Biochemist: The target is a gene transfer agent family protein from Paracoccaceae, possibly just one domain of it. Our binder is an antibody Fv.

Target: MVNAYRGEVAIDVNGETQVMRLTLGALASLEARLESGSLVALVSRFEEGSFRAADLAVLISAGLGMEEDEVLRAEFGGGPMAAARAAAQLLKVTFALPEAEESQ

Starting Fv: VH: QVQLQQSGAELVRPGTSVKISCKASGYNFTSNLIGWVKQRPGHGLEWIGDILPKRGNTNYNEKFKGKATLTADTSSSTAYMQLSSLTSEDSAVYFCATRLRNAMYWGQGTTLTVSS VL: DIQMTQSSSSFSVSLGDRTTITCKASEDINNRLAWFQQKPGNAPRLLISGASNLQTGVPSRFSGSGSGKDYTLSITSLQTEDVATYYCQQTKTLQRTFGGGTKLEIK

Predicted complex (target, then binder):
């Protein structure tokens, strides 16, 4: 069972349940690898539904400690949409990013 | 507890083939890539390719296409690398490796000597 | 293929000193870089991924930095067990390539 208080999100990778979490070190690494250059821009793309496969790969890579090309070649339980939902949830639990609350 | 155990050293003649094994334990073998690396004395490290055992899909360094063939047997949790048409250039230590989260695990290496 | 250059093939340092090892890519690899440590007779050990992400079980005296084409591995307070050859590897493309290695020796 994952613990959302610790910013944990479950994801099924190649038939194995894994736990994602963005530590401070992972957040720093994530921002350095983003081509657009900021976590704010990444969060905005997820809120707007305009994220790309590269955004998913970088975020899941940081959350799992996997290489991005391994993430791009992985099979996710529930398909690409399940991976996208888990990635969005990871941002949400890390940054307190509820869609309804952000629109206030 | 994660362990990759490779087959023993090989001494073979030029023009033959060899198959090196990498038996995995302590983790979910089918769900995680296994990569292969070549190391010749004085030449550093060369990536050969990798395989996902669940589906058998591979990715090769172009330099090793036609030389190396990667396979996996999920029932025995064993990955294989076959090297064909052996020459002295193939004499090296070969490693298998897998990456799990923020850690990487390696076999002990298999020394291949190709000698006439 | 992306070429990875480690300009120093070897050098000597004193125990306790800070040491840096450099790696240059032939094109921008956007922090897709790994650092490996290898001691004679052993398999390589992954130290750093994503240019700066320290791997599990690696001492905090190791750190990675850099961007674009230019990357460094830093070792603070060098220990005897840090004597090894260090390799960088680009992980931007599936045609992964290693640098030539830098051997670290104690004075």
């Amino acid at each position: 069972m994952v613990n959302a208080y610790r910013g944990e999100v479950a994801i099924d990778v190649n038939g194995e349940t894994q736990v994602m979490r963005l530590t401070l070190g992972a957040l720093a690494s994530l921002e350095a690898r983003l081509e657009s250059g900021s976590l704010v821009a990444l969060v905005s793309r997820f809120e707007e539904g305009s994220f790309r496969a590269a955004d998913l790969a970088v975020l899941i890579s940081a959350g799992l400690g996997m290489e991005e090309d391994e993430v791009l070649r992985a099979e996710f339980g529930g398909g690409p949409m399940a991976a996208a939902r888990a990635a969005a949830q990871l941002l949400k639990v890390t940054f307190a990013l509820p869609e309804a609350e952000e629109s206030q | 507890q994660v362990q990759l155990q490779q087959s023993g050293a090989e001494l073979v003649r030029p023009g033959t083939s060899v198959k090196i094994s990498c038996k995995a334990s302590g983790y979910n073998f089918t769900s995680n890539l296994i990569g292969w690396v070549k190391q010749r004395p004085g030449h550093g490290l060369e990536w050969i390719g990798d395989i996902l055992p669940k589906r058998g899909n591979t990715n090769y360094n172009e330099k090793f296409k036609g030389k190396a063939t990667l396979t996996a047997d999920t029932s025995s949790s064993t990955a294989y690398m076959q090297l064909s048409s052996l020459t002295s250039e193939d004499s090296a230590v070969y490693f298998c490796a897998t990456r799990l989260r923020n850690a990487m695990y390696w076999g002990q290496g298999t020394t291949l000597t190709v000698s006439s | 293929d992306i070429q990875m250059t480690q300009s120093s093939s070897s050098f000597s340092v004193s125990l306790g000193d800070r040491t840096t090892i450099t790696c240059k890519a032939s094109e921008d690899i956007n922090n897709r870089l790994a650092w490996f440590q290898q001691k004679p007779g052993n398999a390589p050990r992954l130290l750093i991924s994503g240019a700066s992400n320290l791997q599990t079980g690696v001492p905090s005296r190791f750190s990675g930095s850099g961007s674009g084409k230019d990357y460094t591995l830093s070792i603070t307070s060098l220990q005897t067990e840090d004597v090894a050859t260090y390799y960088c590897q680009q992980t931007k493309t599936l045609q992964r390539t290693f640098g030539g290695g830098t051997k670290l020796e104690i004075k």

Where is the site?

Structural biologist: It spans helices, strands and loops, including an acidic stretch from Glu67 to Glu70, with Arg73, Glu75 and Asn14 also in reach. Numbering is sequential along each chain; binder residues carry VH or VL, and the rest are the target's. Structures are predicted, and binding changes reflect a model's assessment of each interface rather than measurements.

Biochemist: What comes of VH asparagine 59 to aspartate with VL threonine 91 to isoleucine?

Structural biologist: It ranks far worse than the parent, the best design so far, and has no reliable pose. VH Asn59 only grazes Arg73, whereas VL Thr91 packs against Glu67 and hydrogen-bonds to it. Isoleucine lacks the hydroxyl, a plausible cost, though either substitution could be responsible.

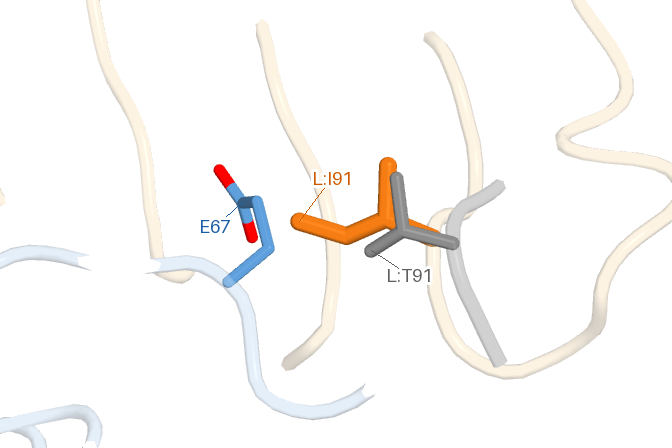
VL threonine 91 to isoleucine near Glu67, with the old side chain gray, the new one orange and target residues blue. Dashes in these pictures mark polar contacts in a single prediction; the description keeps to bonds found in a majority of the models.

Biochemist: And VL serine 49 to asparagine?

Structural biologist: Far worse, with no dependable placement. This framework serine merely brushes Glu67, so its contacts don't explain the drop. Perhaps a larger side chain lacks room.

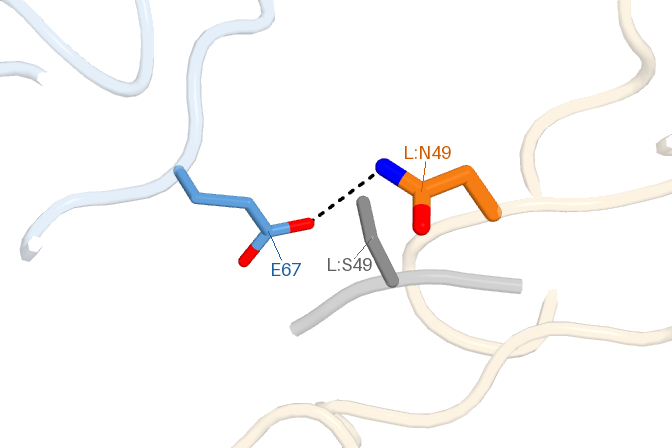
VL serine 49 to asparagine near Glu67.

Biochemist: What about VL arginine 96 to lysine?

Structural biologist: It ranks about the same, so the parent stays. Lysine keeps the salt bridge to Asp69 and sheds arginine's proximity to the positive Arg73, but VH Asp50 now sits near the negative Asp69. One repulsion may simply replace another.

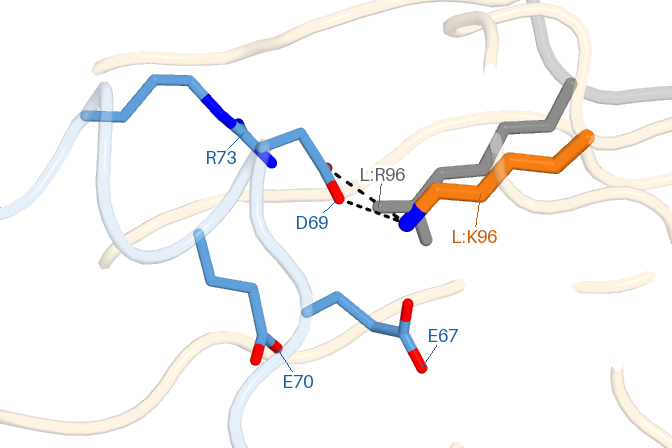
VL arginine 96 to lysine with Glu67, Asp69, Glu70 and Arg73.

Biochemist: How about VH aspartate 50 to glycine with VH arginine 101 to histidine?

Structural biologist: That variant ranks far worse, and its pose is uncertain. Glycine cannot form the salt bridge VH Asp50 makes with Arg73, while VH Arg101 only skims Gln18, Leu64 and Gly65. The bridge is the more obvious loss, but the effects aren't separable.

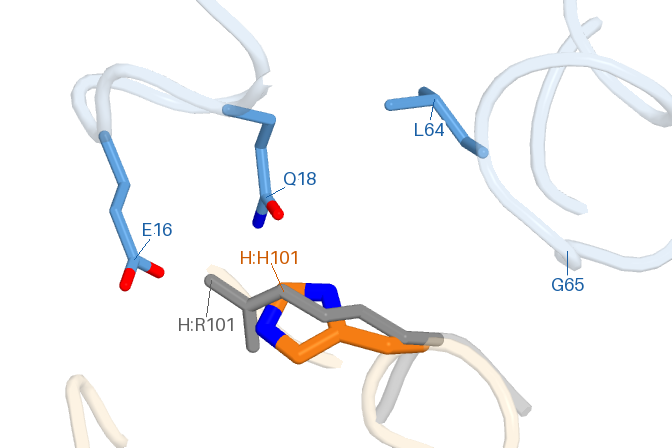
VH arginine 101 to histidine, laid onto the parent's pose, with Glu16, Gln18, Leu64 and Gly65.

Biochemist: Suppose we take VH asparagine 59 to leucine and VH arginine 101 to leucine?

Structural biologist: The ranking is far worse, without a trustworthy pose. Both original residues touch the target only lightly. Each variant replacing VH Arg101 removes positive charge near an acidic surface, which may matter, but each also carries another substitution.

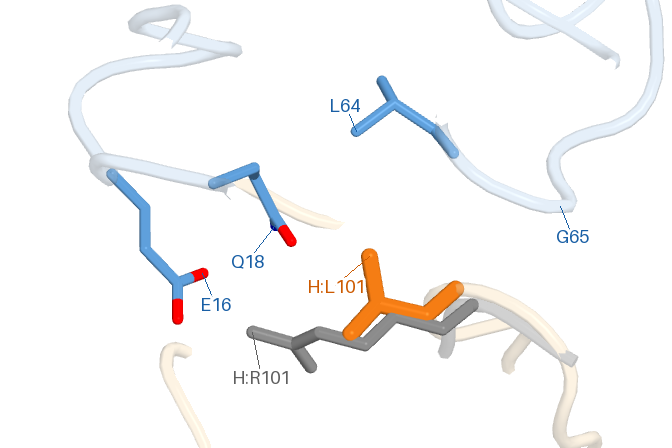
VH arginine 101 to leucine, laid onto the parent's pose, with Glu16, Gln18, Leu64 and Gly65.

Biochemist: And VH arginine 55 to lysine with VL glycine 50 to isoleucine?

Structural biologist: It ranks worse, and the model can't place it confidently. VH Arg55 packs against Glu75 and forms a salt bridge, which lysine could in principle keep. VL Gly50 lies just beside Ser29 and Arg33, where a branched side chain might crowd the interface.

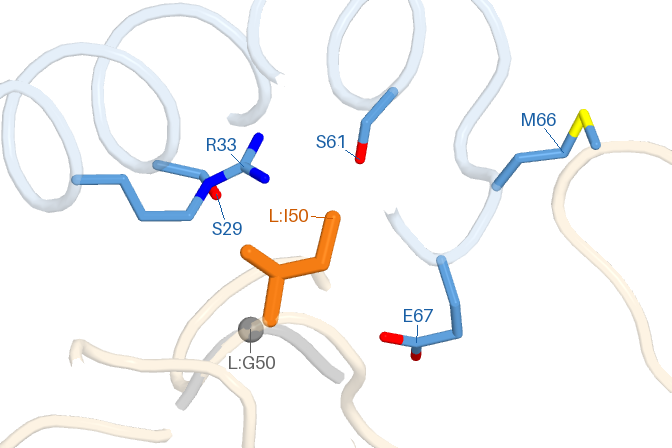
VL glycine 50 to isoleucine with Ser29, Arg33, Ser61, Met66 and Glu67.

Biochemist: What happens with VH asparagine 32 to threonine and VL arginine 32 to histidine?

Structural biologist: The ranking hardly moves, and the parent stays. The threonine loses a faint contact with Glu16. The histidine rests against Arg33 and Glu68, replacing a hydrogen bond to the former's backbone and a salt bridge to the latter. VH Ser31 and VL Asn30 also lose hydrogen bonds to the target's backbone, but VH Arg101 gains a salt bridge to Glu16, possibly compensating.

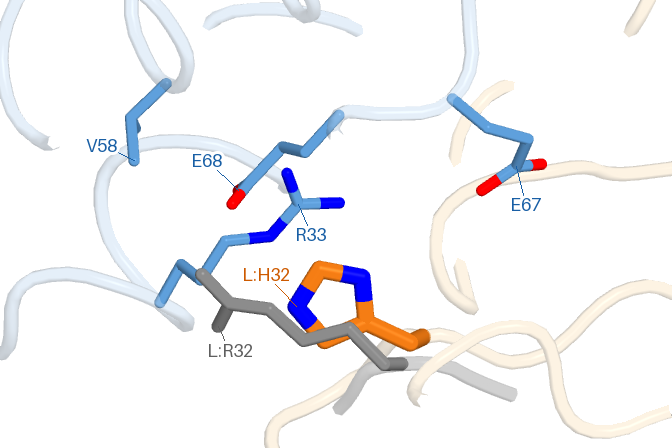
VL arginine 32 to histidine with Arg33, Val58, Glu67 and Glu68.

Biochemist: How does VH arginine 55 to histidine fare with VL serine 52 to histidine?

Structural biologist: It ranks better and becomes the parent. VH His55 hydrogen-bonds to Glu75 in place of the salt bridge, while VL His52 has no steady contact where serine grazed Ser29. VH Lys54 gains packing on Asn14, and VL Arg32 on Glu68, although VH Ser31 and VL Asn30 each lose a backbone hydrogen bond. Neither substitution earns sole credit, but VH 55 apparently needn't be arginine.

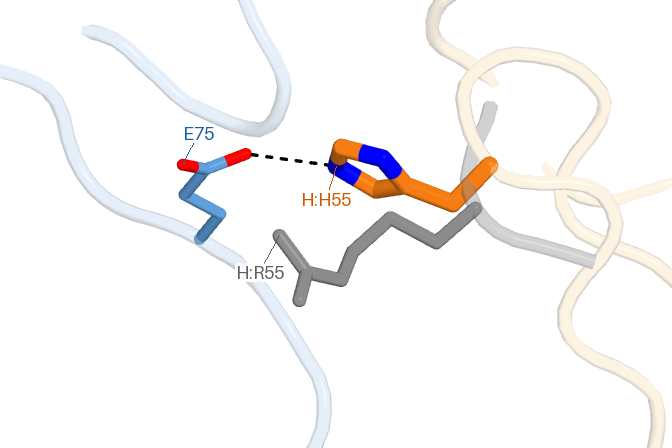
VH arginine 55 to histidine beside Glu75.

Biochemist: What of VH leucine 33 to valine?

Structural biologist: This one ranks far worse. Leucine packs against Glu70; the shorter valine scarcely reaches Glu70 or Arg73. VH His55 gains packing on Glu75, but VL Leu94 loses its packing on Arg73 and VL Arg96 its salt bridge to Glu70. Leucine's reach seems to support the surrounding contacts.

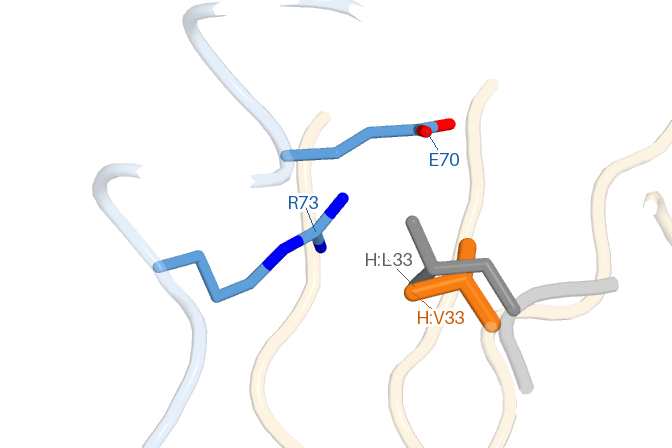
VH leucine 33 to valine with Glu70 and Arg73.

Biochemist: And VH lysine 54 to glutamine?

Structural biologist: Far worse, with no convincing pose. In this parent, the lysine packs on Asn14 and forms a salt bridge with Glu75. Glutamine is neutral, and with VH Arg55 already gone, this loop may be unable to spare another positive charge.

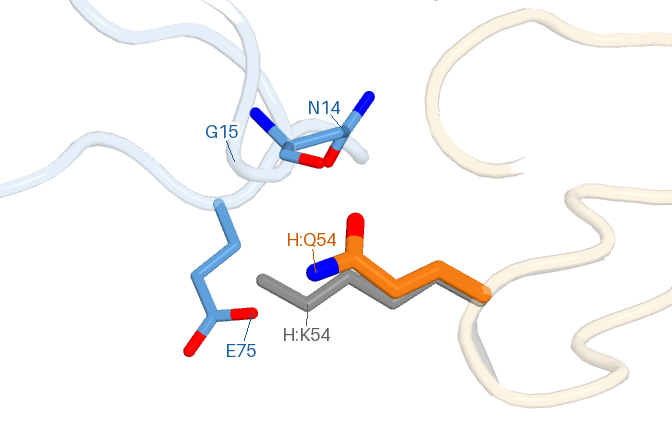
VH lysine 54 to glutamine, laid onto the parent's pose, with Asn14, Gly15 and Glu75.

Biochemist: What does VH asparagine 102 to tryptophan do?

Structural biologist: The variant ranks better and is carried forward. Asparagine hardly meets Gly65, whereas tryptophan packs against both Leu64 and Gly65. A broad ring suits a leucine side chain and the exposed backbone of a glycine, so added nonpolar contact likely explains the gain.

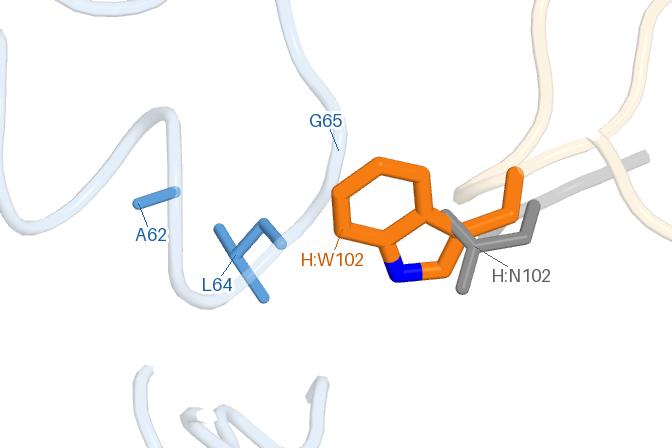
VH asparagine 102 to tryptophan with Ala62, Leu64 and Gly65.

Biochemist: How about VL histidine 52 to leucine with VL leucine 94 to phenylalanine?

Structural biologist: Together they rank better, giving a new parent. VL Leu52 packs on Ser29, where histidine only brushed Ser29 and Ala32. VL Phe94 just grazes Asp69, giving up leucine's packing on Asp69 and Arg73. Meanwhile VH Asn59 settles against Arg73, and VL Asn30 regains its hydrogen bond to the Arg33 backbone. The benefit could come from either substitution or these rearrangements.

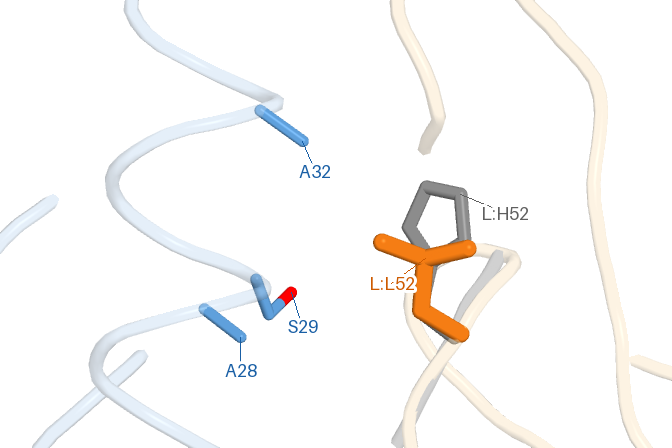
VL histidine 52 to leucine with Ala28, Ser29 and Ala32.

Biochemist: And VH serine 31 to threonine?

Structural biologist: It ranks worse. Both pack on Asn14, but threonine exchanges serine's hydrogen bond to the Asn14 backbone for packing and a hydrogen bond with Glu16. The extra methyl may shift the hydroxyl away from a better partner.

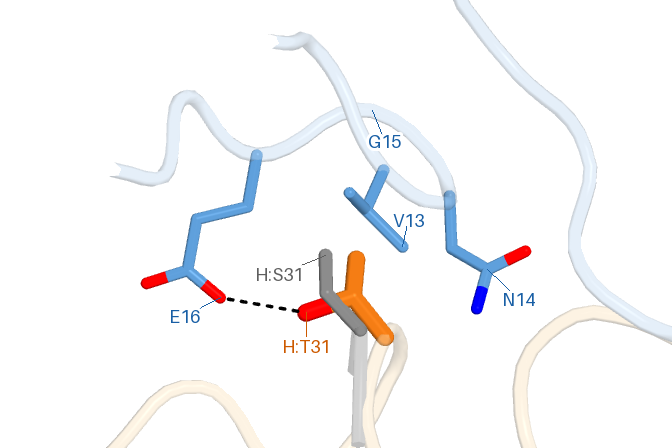
VH serine 31 to threonine with Val13, Asn14, Gly15 and Glu16.

Biochemist: What about VH asparagine 59 to tryptophan with VL asparagine 30 to histidine?

Structural biologist: They rank level with the parent, which stays. Tryptophan packs on Arg73 as asparagine does, while histidine leaves Arg33 and its backbone hydrogen bond to lie against Glu35. Elsewhere, VH Ser31 gains a backbone hydrogen bond to Asn14, and VH Arg99 loses its bond to Gly65 but packs on Glu67. These and other shifts appear to balance.

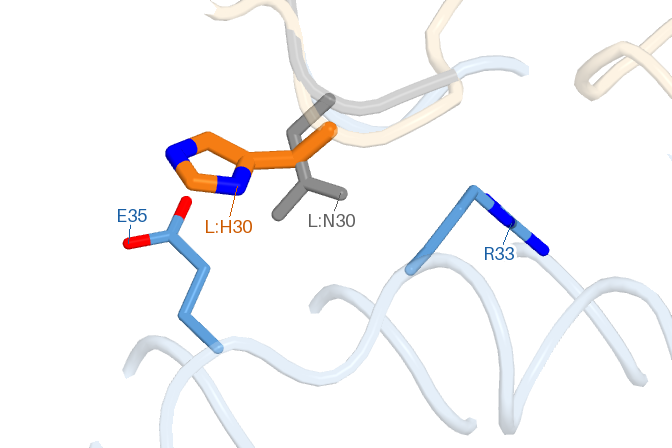
VL asparagine 30 to histidine with Arg33 and Glu35.

Biochemist: And VH serine 31 to glutamine with VL leucine 52 to methionine?

Structural biologist: The pair ranks far worse, leaving the pose unresolved. The serine's bond to the Asn14 backbone and the leucine's packing on Ser29 are both at stake. A preference for a small residue at VH 31 would fit the threonine result, though methionine may contribute.

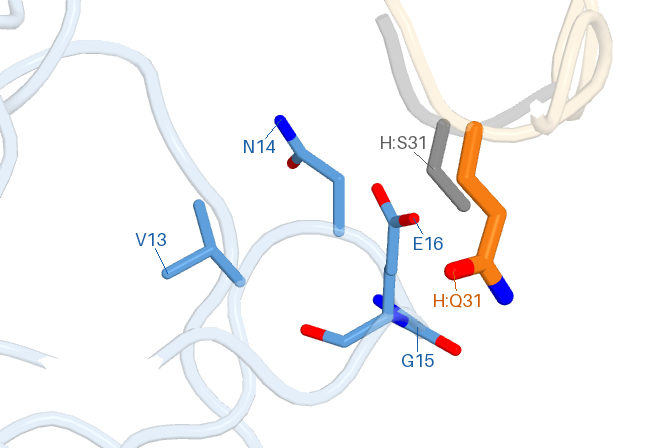
VH serine 31 to glutamine, laid onto the parent's pose, with Val13, Asn14, Gly15 and Glu16.

Biochemist: What follows from VH arginine 99 to lysine with VL threonine 91 to phenylalanine?

Structural biologist: A far worse ranking. Lysine keeps the hydrogen bond to the Gly65 backbone but loses the salt bridge to Glu67. Phenylalanine still packs on Glu67 but cannot hydrogen-bond to it. VL Arg96 picks up a bridge to Glu67, evidently not enough, and VL Asn53 loses its bond to Ser29. I suspect Glu67 needs its original polar partners, though neither is tested alone.

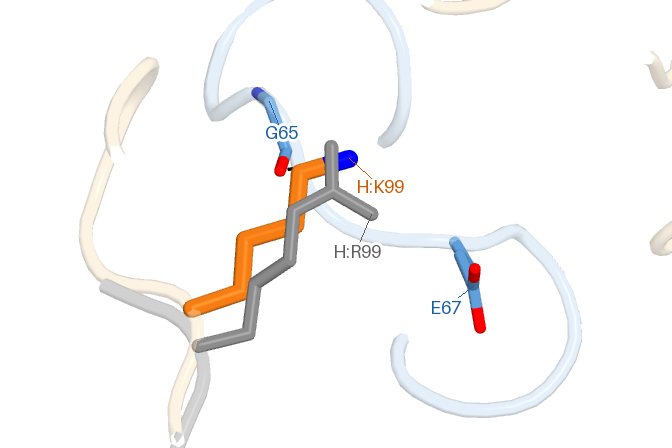
VH arginine 99 to lysine with Gly65 and Glu67.

Biochemist: Which design comes out best overall?

Structural biologist: The one carrying VH His55, VH Trp102, VL Leu52 and VL Phe94. It ranks far better than the start, with a moderately confident predicted interface.

Final Fv: VH: QVQLQQSGAELVRPGTSVKISCKASGYNFTSNLIGWVKQRPGHGLEWIGDILPKHGNTNYNEKFKGKATLTADTSSSTAYMQLSSLTSEDSAVYFCATRLRWAMYWGQGTTLTVSS VL: DIQMTQSSSSFSVSLGDRTTITCKASEDINNRLAWFQQKPGNAPRLLISGALNLQTGVPSRFSGSGSGKDYTLSITSLQTEDVATYYCQQTKTFQRTFGGGTKLEIK

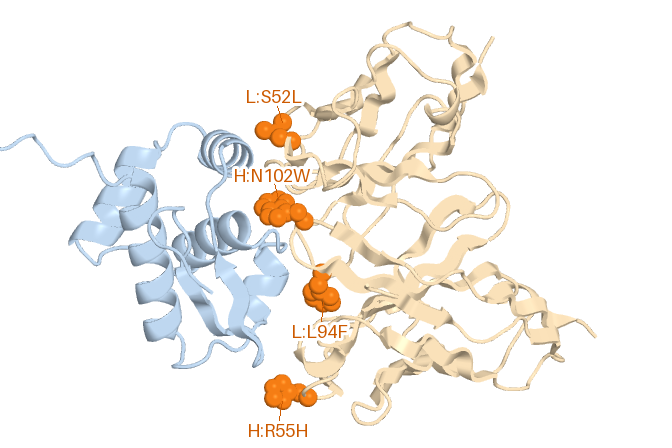
The final complex, with the target pale blue, the binder pale orange and side chains differing from the start as orange spheres.

Biochemist: So what does this target want from a binder?

Structural biologist: The predictions favor charged and polar partners along the acidic stretch: VH Arg99 and the VL Thr91 hydroxyl at Glu67, and arginine or lysine at VL 96 for Asp69. VH Asp50 complements Arg73. Around these, they favor leucine's reach at VH 33 against Glu70, a large aromatic at VH 102 over Leu64 and Gly65, and small VH Ser31 with positive VH Lys54 by Asn14. VH His55 at Glu75 and VL Leu52 at Ser29 also suit, though each arrives with another substitution.

The clearest things to avoid are shortening VH Leu33, neutralizing VH Lys54 and enlarging VH Ser31 or VL Ser49. Paired substitutions also suggest caution about removing polar partners from Glu67 or Arg73, replacing VH Arg101 or adding bulk at VL Gly50.